Changing a minibinder against a Neisseria CDI immunity protein

The target is a CDI immunity protein domain-containing protein from an unclassified Neisseria, possibly one domain of it: MFIQNKLTYKKTNILNYKLIEFNEMPSFLEITIIEYLNRIYLDGYFLQAIQKLMQQYGDFSIEGCYGYYPDWESPYQEMHFHNGLVCFAVCYDDEDHRVYLTERQFFRYAKEACLRFIELHPEHRDFVMNIVDNWKPKYPDKFPD

The starting design is a helical minibinder of 79 residues: MTEQEERDAIVAFFLEEARYYLRLTQEAVARGDDPDIIRMRLILAAFAHSDAKKHLEDPDSELGRQAKEILAALKRAGQ

Modelled complex:
């Protein structure tokens, strides 16, 4: 079987355009990471994003939603932050709202999003759960629980 | 459902969410709630409006008019 669009999915028509709902009193960190994940999902990129961020320790960004690991070799100062953190930014009206999560904090939100995604898209369960079940932080000794 | 109808449904959903968080912001201001609570609710309203605007194709449509009204309300609430 040849599958050209393994990393694509159809949006649900169940009027639930979010993977994660906001808590009653969310922190700025919660608002930002949840909005990132929800926007990536709505735009059809969720599977590509989790593969990049969770399996490959790479970056994934679309217009207005940025997710990246530190890169001390980058000429851009914004890429210079502590190993063991992951940066997420969401833009509103040309202003970036940036937060830093530990890899383990990121995983907690990403796993919640993945489990909701599987409920909506059960045909992707094996791909998504392989990523979730095998996830490890890139820097396991940084920011331990 | 056509592609345009899907986009309109997404816009309408997020405009309603923006209105909801704007109302919560206004109520928090009236109660004199913690400024951080007020700020977080305003940010949620702003993000919902941004999500709606991202999918809005015709700014002169009825949904476009609603988006403009919500933006004006966001600006007033941010003062």
């Amino acid at each position: 079987m040849f599958i050209q669009n393994k990393l694509t999915y159809k949006k649900t028509n169940i009027l639930n355009y979010k993977l994660i709902e906001f808590n009653e009193m969310p922190s700025f960190l919660e608002i930002t990471i949840i909005e990132y994940l929800n926007r990536i999902y709505l735009d059809g990129y969720f599977l590509q994003a989790i593969q990049k961020l969770m399996q490959q320790y790479g970056d994934f960004s679309i217009e207005g939603c940025y997710g990246y690991y530190p890169d001390w070799e980058s000429p851009y100062q914004e890429m210079h932050f502590h190993n063991g953190l992951v940066c997420f930014a969401v833009c509103y009206d040309d202003e970036d709202h940036r937060v830093y999560l530990t890899e383990r904090q990121f995983f907690r939100y990403a796993k919640e999003a993945c489990l909701r995604f599987i409920e909506l898209h059960p045909e992707h369960r094996d791909f998504v759960m392989n990523i979730v079940d095998n996830w490890k932080p890139k820097y396991p000794d940084k920011f331990p629980d | 459902m056509t592609e345009q109808e899907e986009r309109d449904a997404i816009v309408a959903f997020f405009l309603e969410e923006a209105r909801y968080y704007l109302r919560l912001t206004q109520e928090a201001v009236a109660r004199g709630d913690d400024p951080d609570i007020i700020r977080m609710r305003l940010i949620l309203a702003a993000f919902a409006h941004s999500d709606a605007k991202k999918h809005l194709e015709d700014p002169d449509s009825e949904l476009g008019r609603q988006a403009k009204e919500i933006l004006a309300a966001l600006k007033r609430a941010g003062q």

The site on the target combines hydrophobic side chains, including Tyr17, Met25, Phe28, Ile31, Leu42 and Tyr92, with the charges of Lys18, Glu35, Arg39 and Asp43. The binder's first helix lies against the target's Tyr17, Lys18 and Leu42, while its second runs from Met25 past Tyr92 to Asp43. All structures and effects on binding described here are computed predictions, not measurements. Each trial makes one or two changes to the binder and is compared with the working design, the best so far.

The first trial combines p.Lys54Ala and p.Leu71Val, and gives a far poorer predicted binder. Lys54, on the binder's second helix, forms a salt bridge with the target's Asp43 that alanine cannot make, and a new hydrogen bond from binder His55 to Asp43 does not rescue the design. Position 71, on the third helix, has no lasting target contact with either side chain. The lost charge pair is the likelier cause, though the changes are not tested apart.

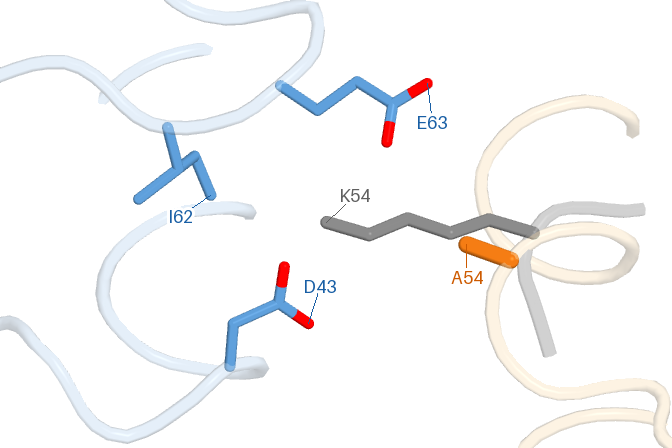
The p.Lys54Ala change near target Asp43, Ile62 and Glu63, with the old side chain in gray, the new one in orange and target residues in blue. Here and below, any dashes link polar atoms that lie close in one sampled model; some don't hold up in repeat predictions, and the text doesn't count them.

With p.His49Gln, on the second helix, the design becomes a better predicted binder. Neither histidine nor glutamine keeps a regular hold on the target, so the contacts do not explain the gain. Gln49 joins the working design.

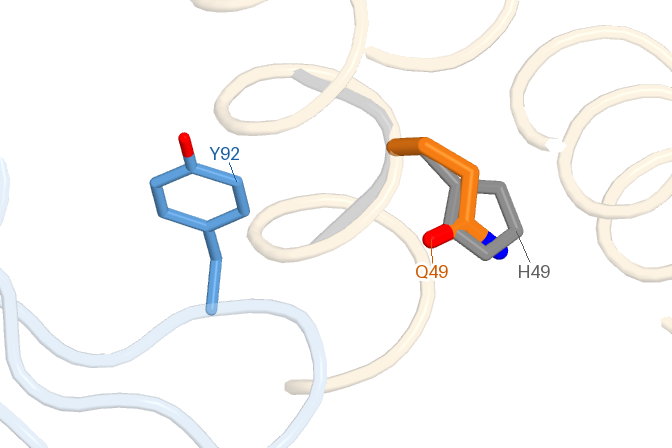
The p.His49Gln change, shown with target Tyr92.

Next, p.Phe47Arg makes a much poorer predicted binder. Phe47 sits in the middle of the second helix, against the target's Ile31, Glu35, Val90 and Tyr92. With arginine there, the binder cannot be placed reliably on the target. A charged group probably suits this largely hydrophobic pocket badly, even with a glutamate at hand.

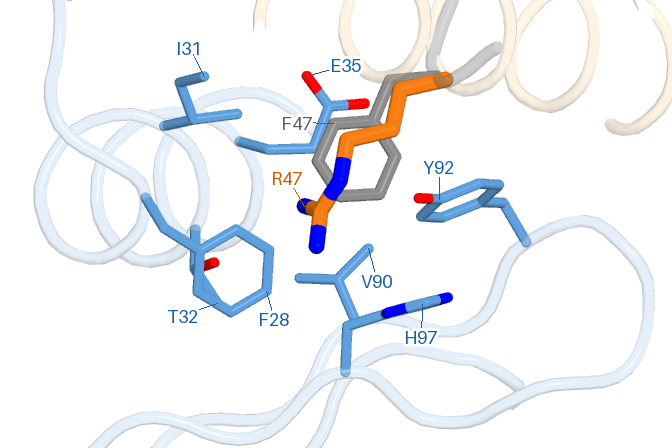
The p.Phe47Arg variant laid onto the earlier design's pose, with target Ile31, Glu35, Val90 and Tyr92 among the surrounding residues.

The neighboring change p.Ala46Val also yields a far poorer predicted binder. Both side chains rest against the target's Tyr92, so the extra bulk brings no new partner. The helix may lie too close to that ring to admit a branched residue, and valine also favors helices less than alanine does.

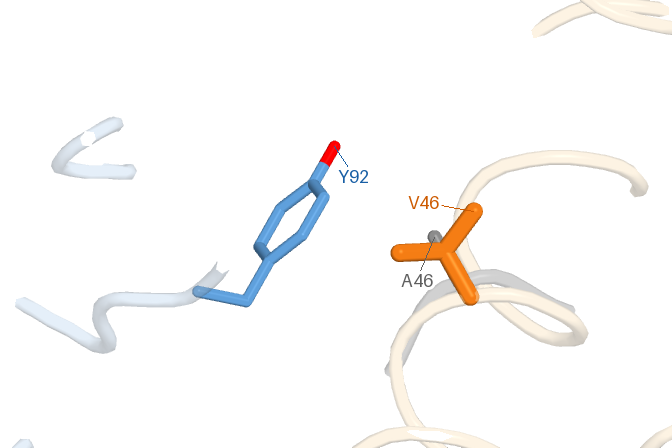
The p.Ala46Val change beside target Tyr92.

Together, p.His55Gln and p.Gln66Glu give a poorer predicted binder. At the end of the second helix, the His55 ring leans on the target's Leu42, whereas glutamine only grazes Leu42 and Asp43. Binder Asp51 also loses its packing against target Arg39. Position 66, on the third helix, stays clear of the target, so the thinner cover over Leu42 is a plausible but unproven cause.

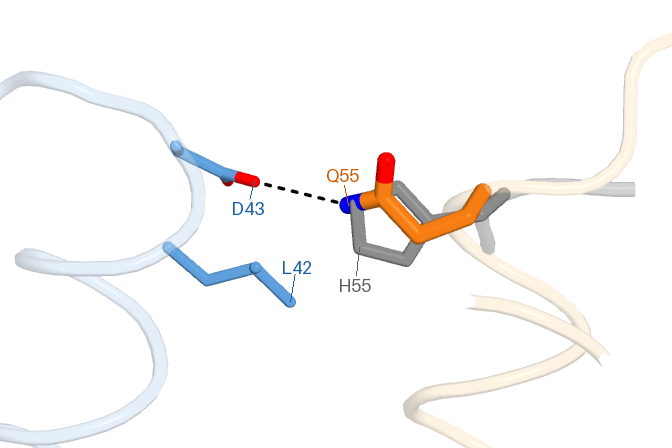
The p.His55Gln change near target Leu42 and Asp43.

The trial of p.Met40Arg produces a better predicted binder. Early in the second helix, Met40 lies against the target's Phe28 and Ile31. Arginine keeps Ile31, reaches the loop residues Met25 and Ser27, and donates a hydrogen bond to the backbone of Pro26, although binder Ile10 slips off target Leu42. Arginine seems to suit this edge of the hydrophobic patch because its long stem can pack while its tip finds polar partners. The working design now carries Gln49 and Arg40.

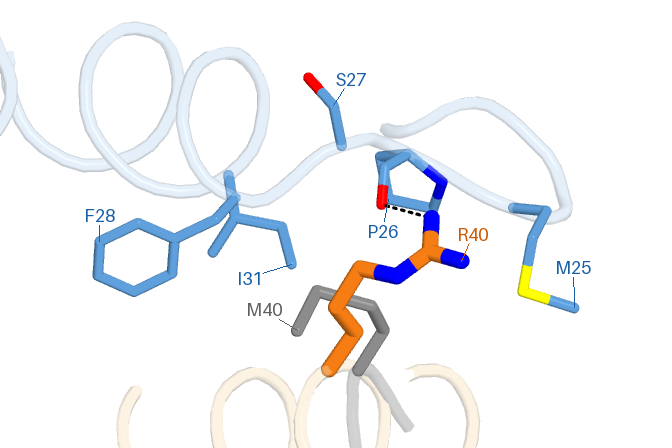
The p.Met40Arg change among target Met25, Pro26, Ser27, Phe28 and Ile31.

One position earlier, p.Arg39Leu leaves predicted binding about the same. The binder's Arg39 only brushes the target's Phe28 and His97. Leucine settles against Phe28, but binder Arg40 loses touch with target Met25, and the two effects may cancel. The change is not kept.

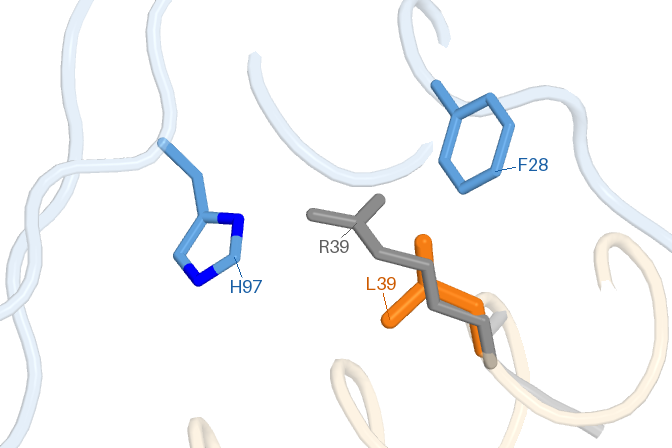
The binder's p.Arg39Leu change near target Phe28 and His97.

With p.Ile37Arg, the design is neither a better nor a poorer predicted binder. Either side chain meets the target's Met25 near the start of the second helix. Binder Ile10 regains target Leu42 and binder Arg40 forms a hydrogen bond to the Met25 backbone, yet these additions bring no clear benefit. Ile37 stays.

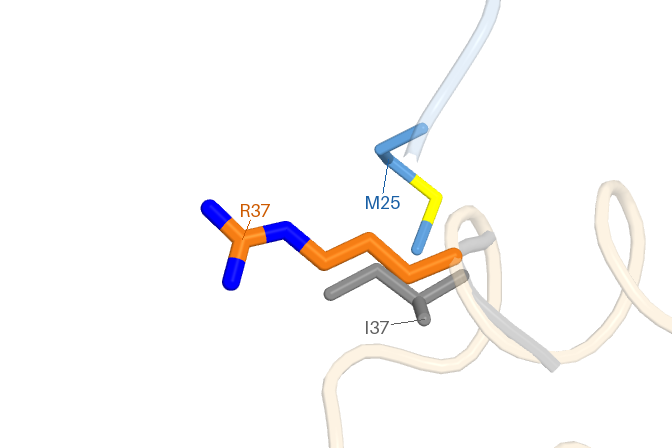
The p.Ile37Arg change beside target Met25.

Combining p.Ile43Leu and p.His55Trp gives a better predicted binder. In the working design, Ile43 touches the target's Phe28 and His97; leucine, which branches farther from the backbone, also reaches Ile31 and Tyr92. Tryptophan offers target Leu42 a broader ring than histidine does, and binder Ile10 returns to Leu42 as well. Both changes plausibly improve hydrophobic packing, but the credit cannot be divided. Both enter the working design, alongside Gln49 and Arg40.

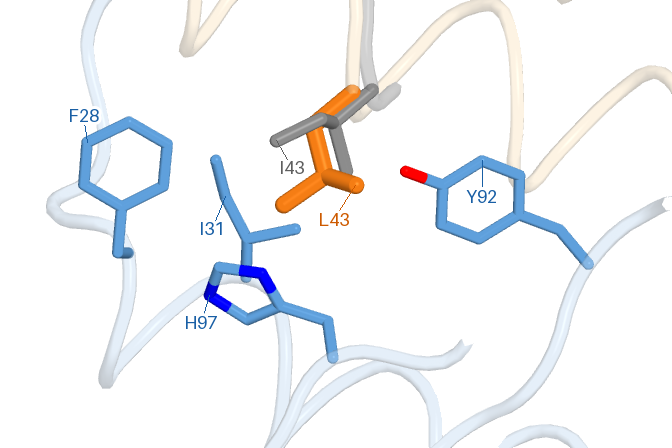
The p.Ile43Leu change among target Phe28, Ile31, Tyr92 and His97.

A poorer predicted binder results from p.Trp55Met. Methionine still reaches the target's Leu42, but binder Ile10 loses its contact there. Taken with the earlier glutamine variant, this suggests that a flat ring covers Leu42 better than a flexible chain does. Trp55 remains.

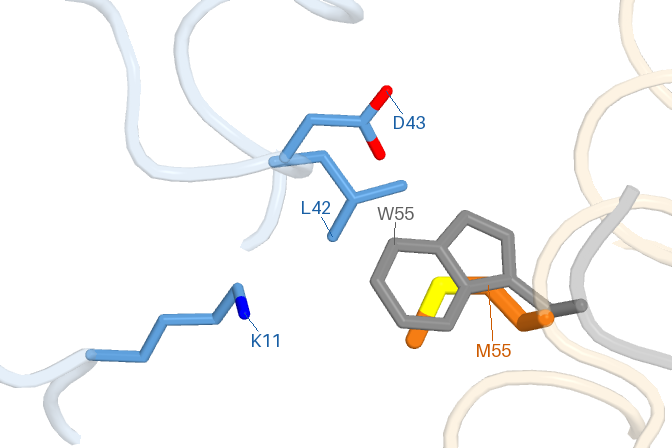
The p.Trp55Met change with target Lys11, Leu42 and Asp43.

On the first helix, p.Phe14Leu makes a far poorer predicted binder. Phe14 lies against the target's Leu42, while the smaller leucine meets Tyr17 instead. Binder Phe13 picks up target Ile14 but loses Lys18, and binder Ile10 and Leu43 lose target Tyr17 and Tyr92, respectively. The aromatic ring appears to help seat both helices.

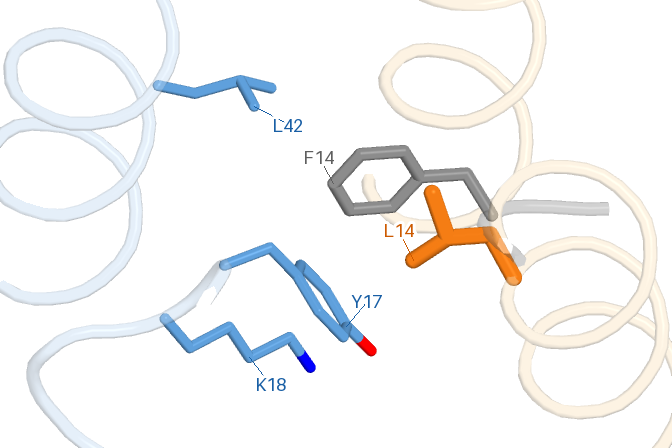
The p.Phe14Leu change near target Tyr17, Lys18 and Leu42.

The pair p.Ala46Ile and p.Asp51Lys gives a much poorer predicted binder. Binder Asp51, on the second helix, forms a salt bridge with the target's Arg39 while lying near the like-charged Glu35. Lysine reverses this, pairing with Glu35 but approaching the positive Arg39, and it also touches target Tyr17. Isoleucine meets target Tyr92 as alanine does, while the first helix trades contacts with target Leu42 and Lys18 for Ile14 and Leu15. Since valine alone at position 46 is already costly, the charge reversal cannot be judged separately.

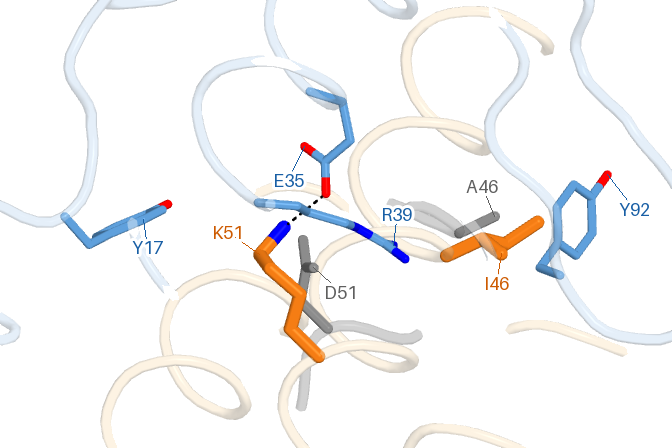
The p.Asp51Lys and p.Ala46Ile changes with target Tyr17, Glu35, Arg39 and Tyr92.

With p.Phe13Thr and p.Leu43Glu, the design is again a far poorer predicted binder. Phe13, on the first helix, spans the target's Tyr17 and Lys18, but threonine reaches only Tyr17. Glutamate at 43 gains a hydrogen bond to target His97 and keeps Phe28 and Tyr92, yet loses Ile31. Putting a carboxylate among these hydrophobic groups may cost more than the bond repays, though the missing ring at 13 could matter as much.

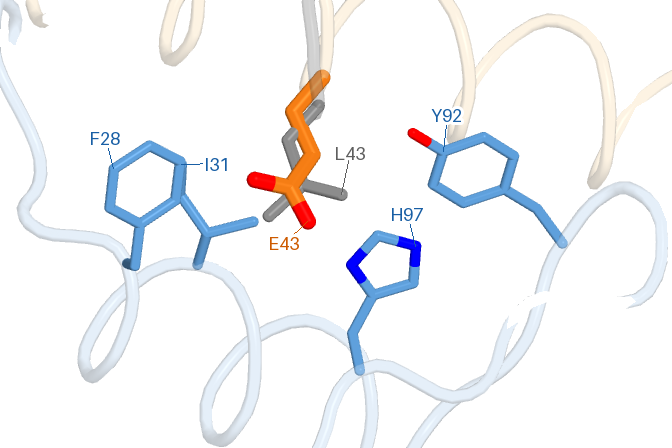
The p.Leu43Glu change among target Phe28, Ile31, Tyr92 and His97.

Introducing p.Glu17Phe with p.Asp36Met yields a much poorer predicted binder. Glu17, on the first helix, loses its salt bridge with the target's Lys18, and the binder shifts so that the new phenylalanine lies against target Ile31, Glu35 and Cys91. Binder Ile10 leaves target Tyr17 and Leu42. Asp36 only skims target Phe28, and methionine there finds no stable partner. Swapping a charge pair for an exposed hydrophobic ring may be what displaces the binder, although neither change is isolated.

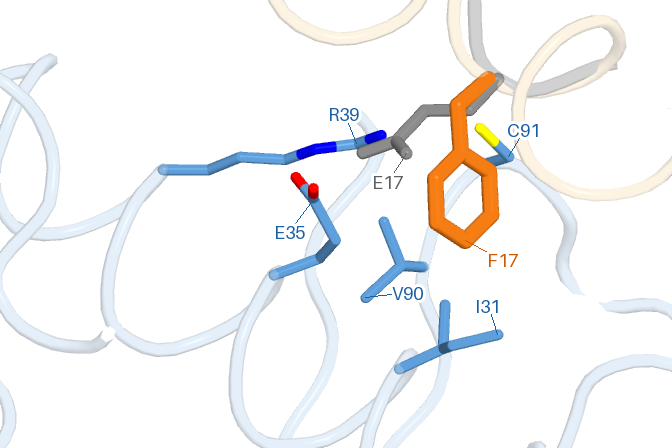
The p.Glu17Phe change, with the old binder laid onto the new pose, near target Ile31, Glu35, Arg39, Val90 and Cys91.

Back at position 40, p.Arg40Tyr makes a far poorer predicted binder. Tyrosine retains the target's Phe28 and Ile31, which arginine touches in the working design, but gives up Met25 and Ser27. Binder Phe13 also loses target Lys18. Tyrosine thus has the same partners as the original methionine, which suggests that reaching the loop is arginine's advantage.

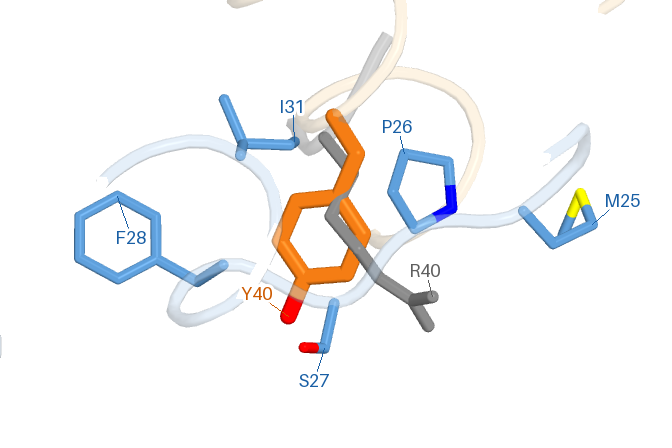
The p.Arg40Tyr change among target Met25, Pro26, Ser27, Phe28 and Ile31.

Predicted binding holds roughly level with p.Ala9Asn and p.Leu44Thr. Leu44, on the second helix, contacts the target's Phe22, Pro26 and Ile31, and threonine keeps only Ile31. On the first helix, Ala9 grazes target Tyr17, whereas asparagine meets Ile14. Binder Arg41 gains a hydrogen bond to the backbone of target Glu24, while binder Glu17 nears the like-charged target Glu21. Gains and losses may balance, and neither change is kept.

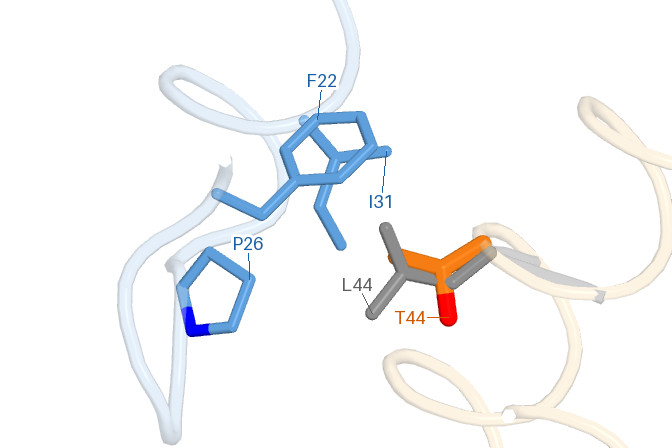
The p.Leu44Thr change near target Phe22, Pro26 and Ile31.

The combination of p.Tyr21Trp and p.Leu44Gly is a poorer predicted binder. Tyr21, on the first helix, only brushes the target's Phe22, while tryptophan lies against Phe22, Glu24 and Pro26. Binder Tyr20 and Arg41 add hydrogen bonds to Glu24, and binder Glu17 again nears target Glu21. Glycine, however, gives up all of Leu44's contacts, including the one with target Ile31 that threonine preserves. That gap, or glycine's tendency to loosen a helix, may outweigh the additions.

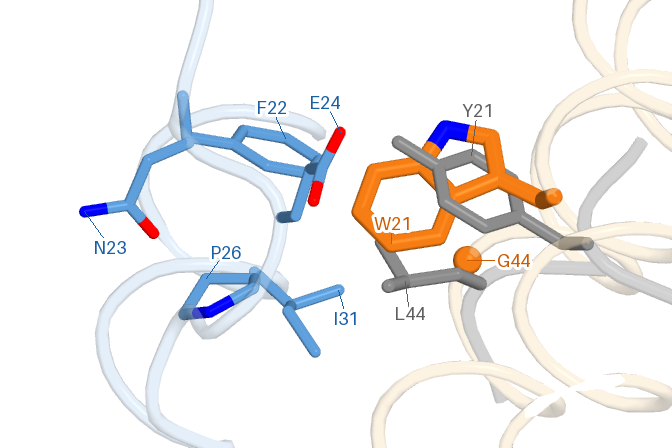
The p.Tyr21Trp and p.Leu44Gly changes with target Phe22, Glu24, Pro26 and Ile31.

On the third helix, p.Leu71Phe gives about as good a predicted binder as before. Leucine scarcely reaches the target's Asp93, and phenylalanine rests against it. A nonpolar ring probably gains little from an acidic loop residue, and Leu71 stays.

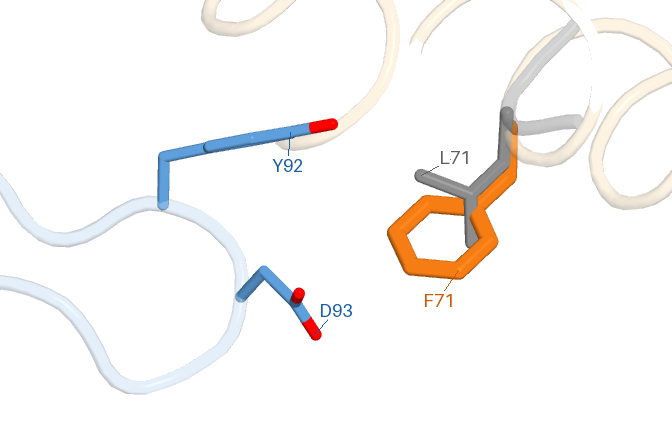
The p.Leu71Phe change near target Tyr92 and Asp93.

The change p.Asp36Asn makes no real difference to predicted binding. Both side chains just skim the target's Phe28 from the start of the second helix, so the negative charge here seems dispensable. The working design keeps Asp36.

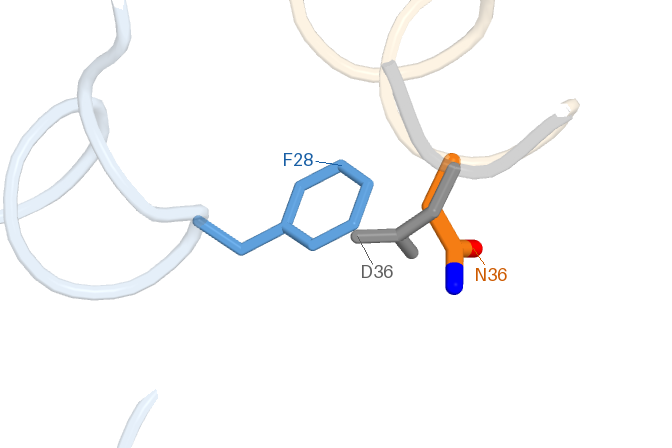
The p.Asp36Asn change near target Phe28.

The best design overall carries p.Met40Arg, p.Ile43Leu, p.His49Gln and p.His55Trp. It is a far better predicted binder than the starting design, and its interface is modelled with confidence.

Its sequence is: MTEQEERDAIVAFFLEEARYYLRLTQEAVARGDDPDIIRRRLLLAAFAQSDAKKWLEDPDSELGRQAKEILAALKRAGQ

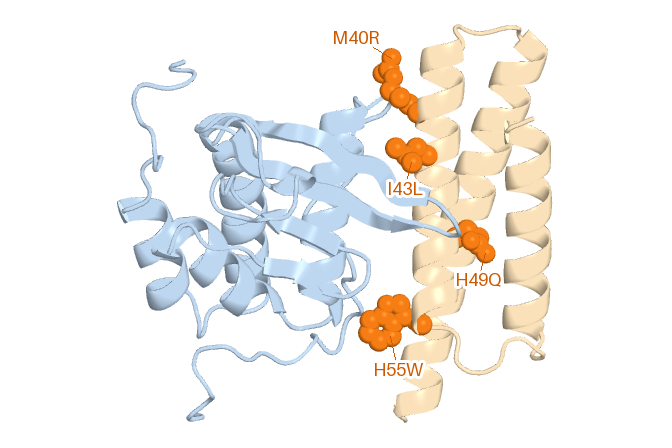
The whole final complex, with the target in pale blue, the binder in pale orange and the side chains that differ from the start as orange spheres.

Against this target, the predictions favor a closely fitted hydrophobic face on the binder's second helix. Phe47 fills the pocket by target Ile31, Val90 and Tyr92, and small Ala46 lies against Tyr92. Leu43 bridges target Phe28 and Tyr92, although its benefit is seen only together with Trp55. Position 44 seems to need some side chain toward target Ile31. Around target Leu42, aromatic rings are preferred at binder positions 14 and 55, and binder Phe13 covers target Tyr17 and Lys18.

At the margins, the predictions favor a long Arg40 that reaches the target's Met25 to Ser27 loop, and Gln49 over histidine for reasons the contacts do not reveal. The salt bridges from binder Glu17, Asp51 and Lys54 to target Lys18, Arg39 and Asp43, respectively, look worth keeping, though each is removed only alongside another change. Binder positions 36, 37, 39 and 71 each tolerate a substitution without gaining from it. The changes to avoid, on these predictions, are charge at 47 and probably 43, branched bulk at 46, tyrosine at 40, probably glycine at 44, and loss of the rings that cover the target's Leu42.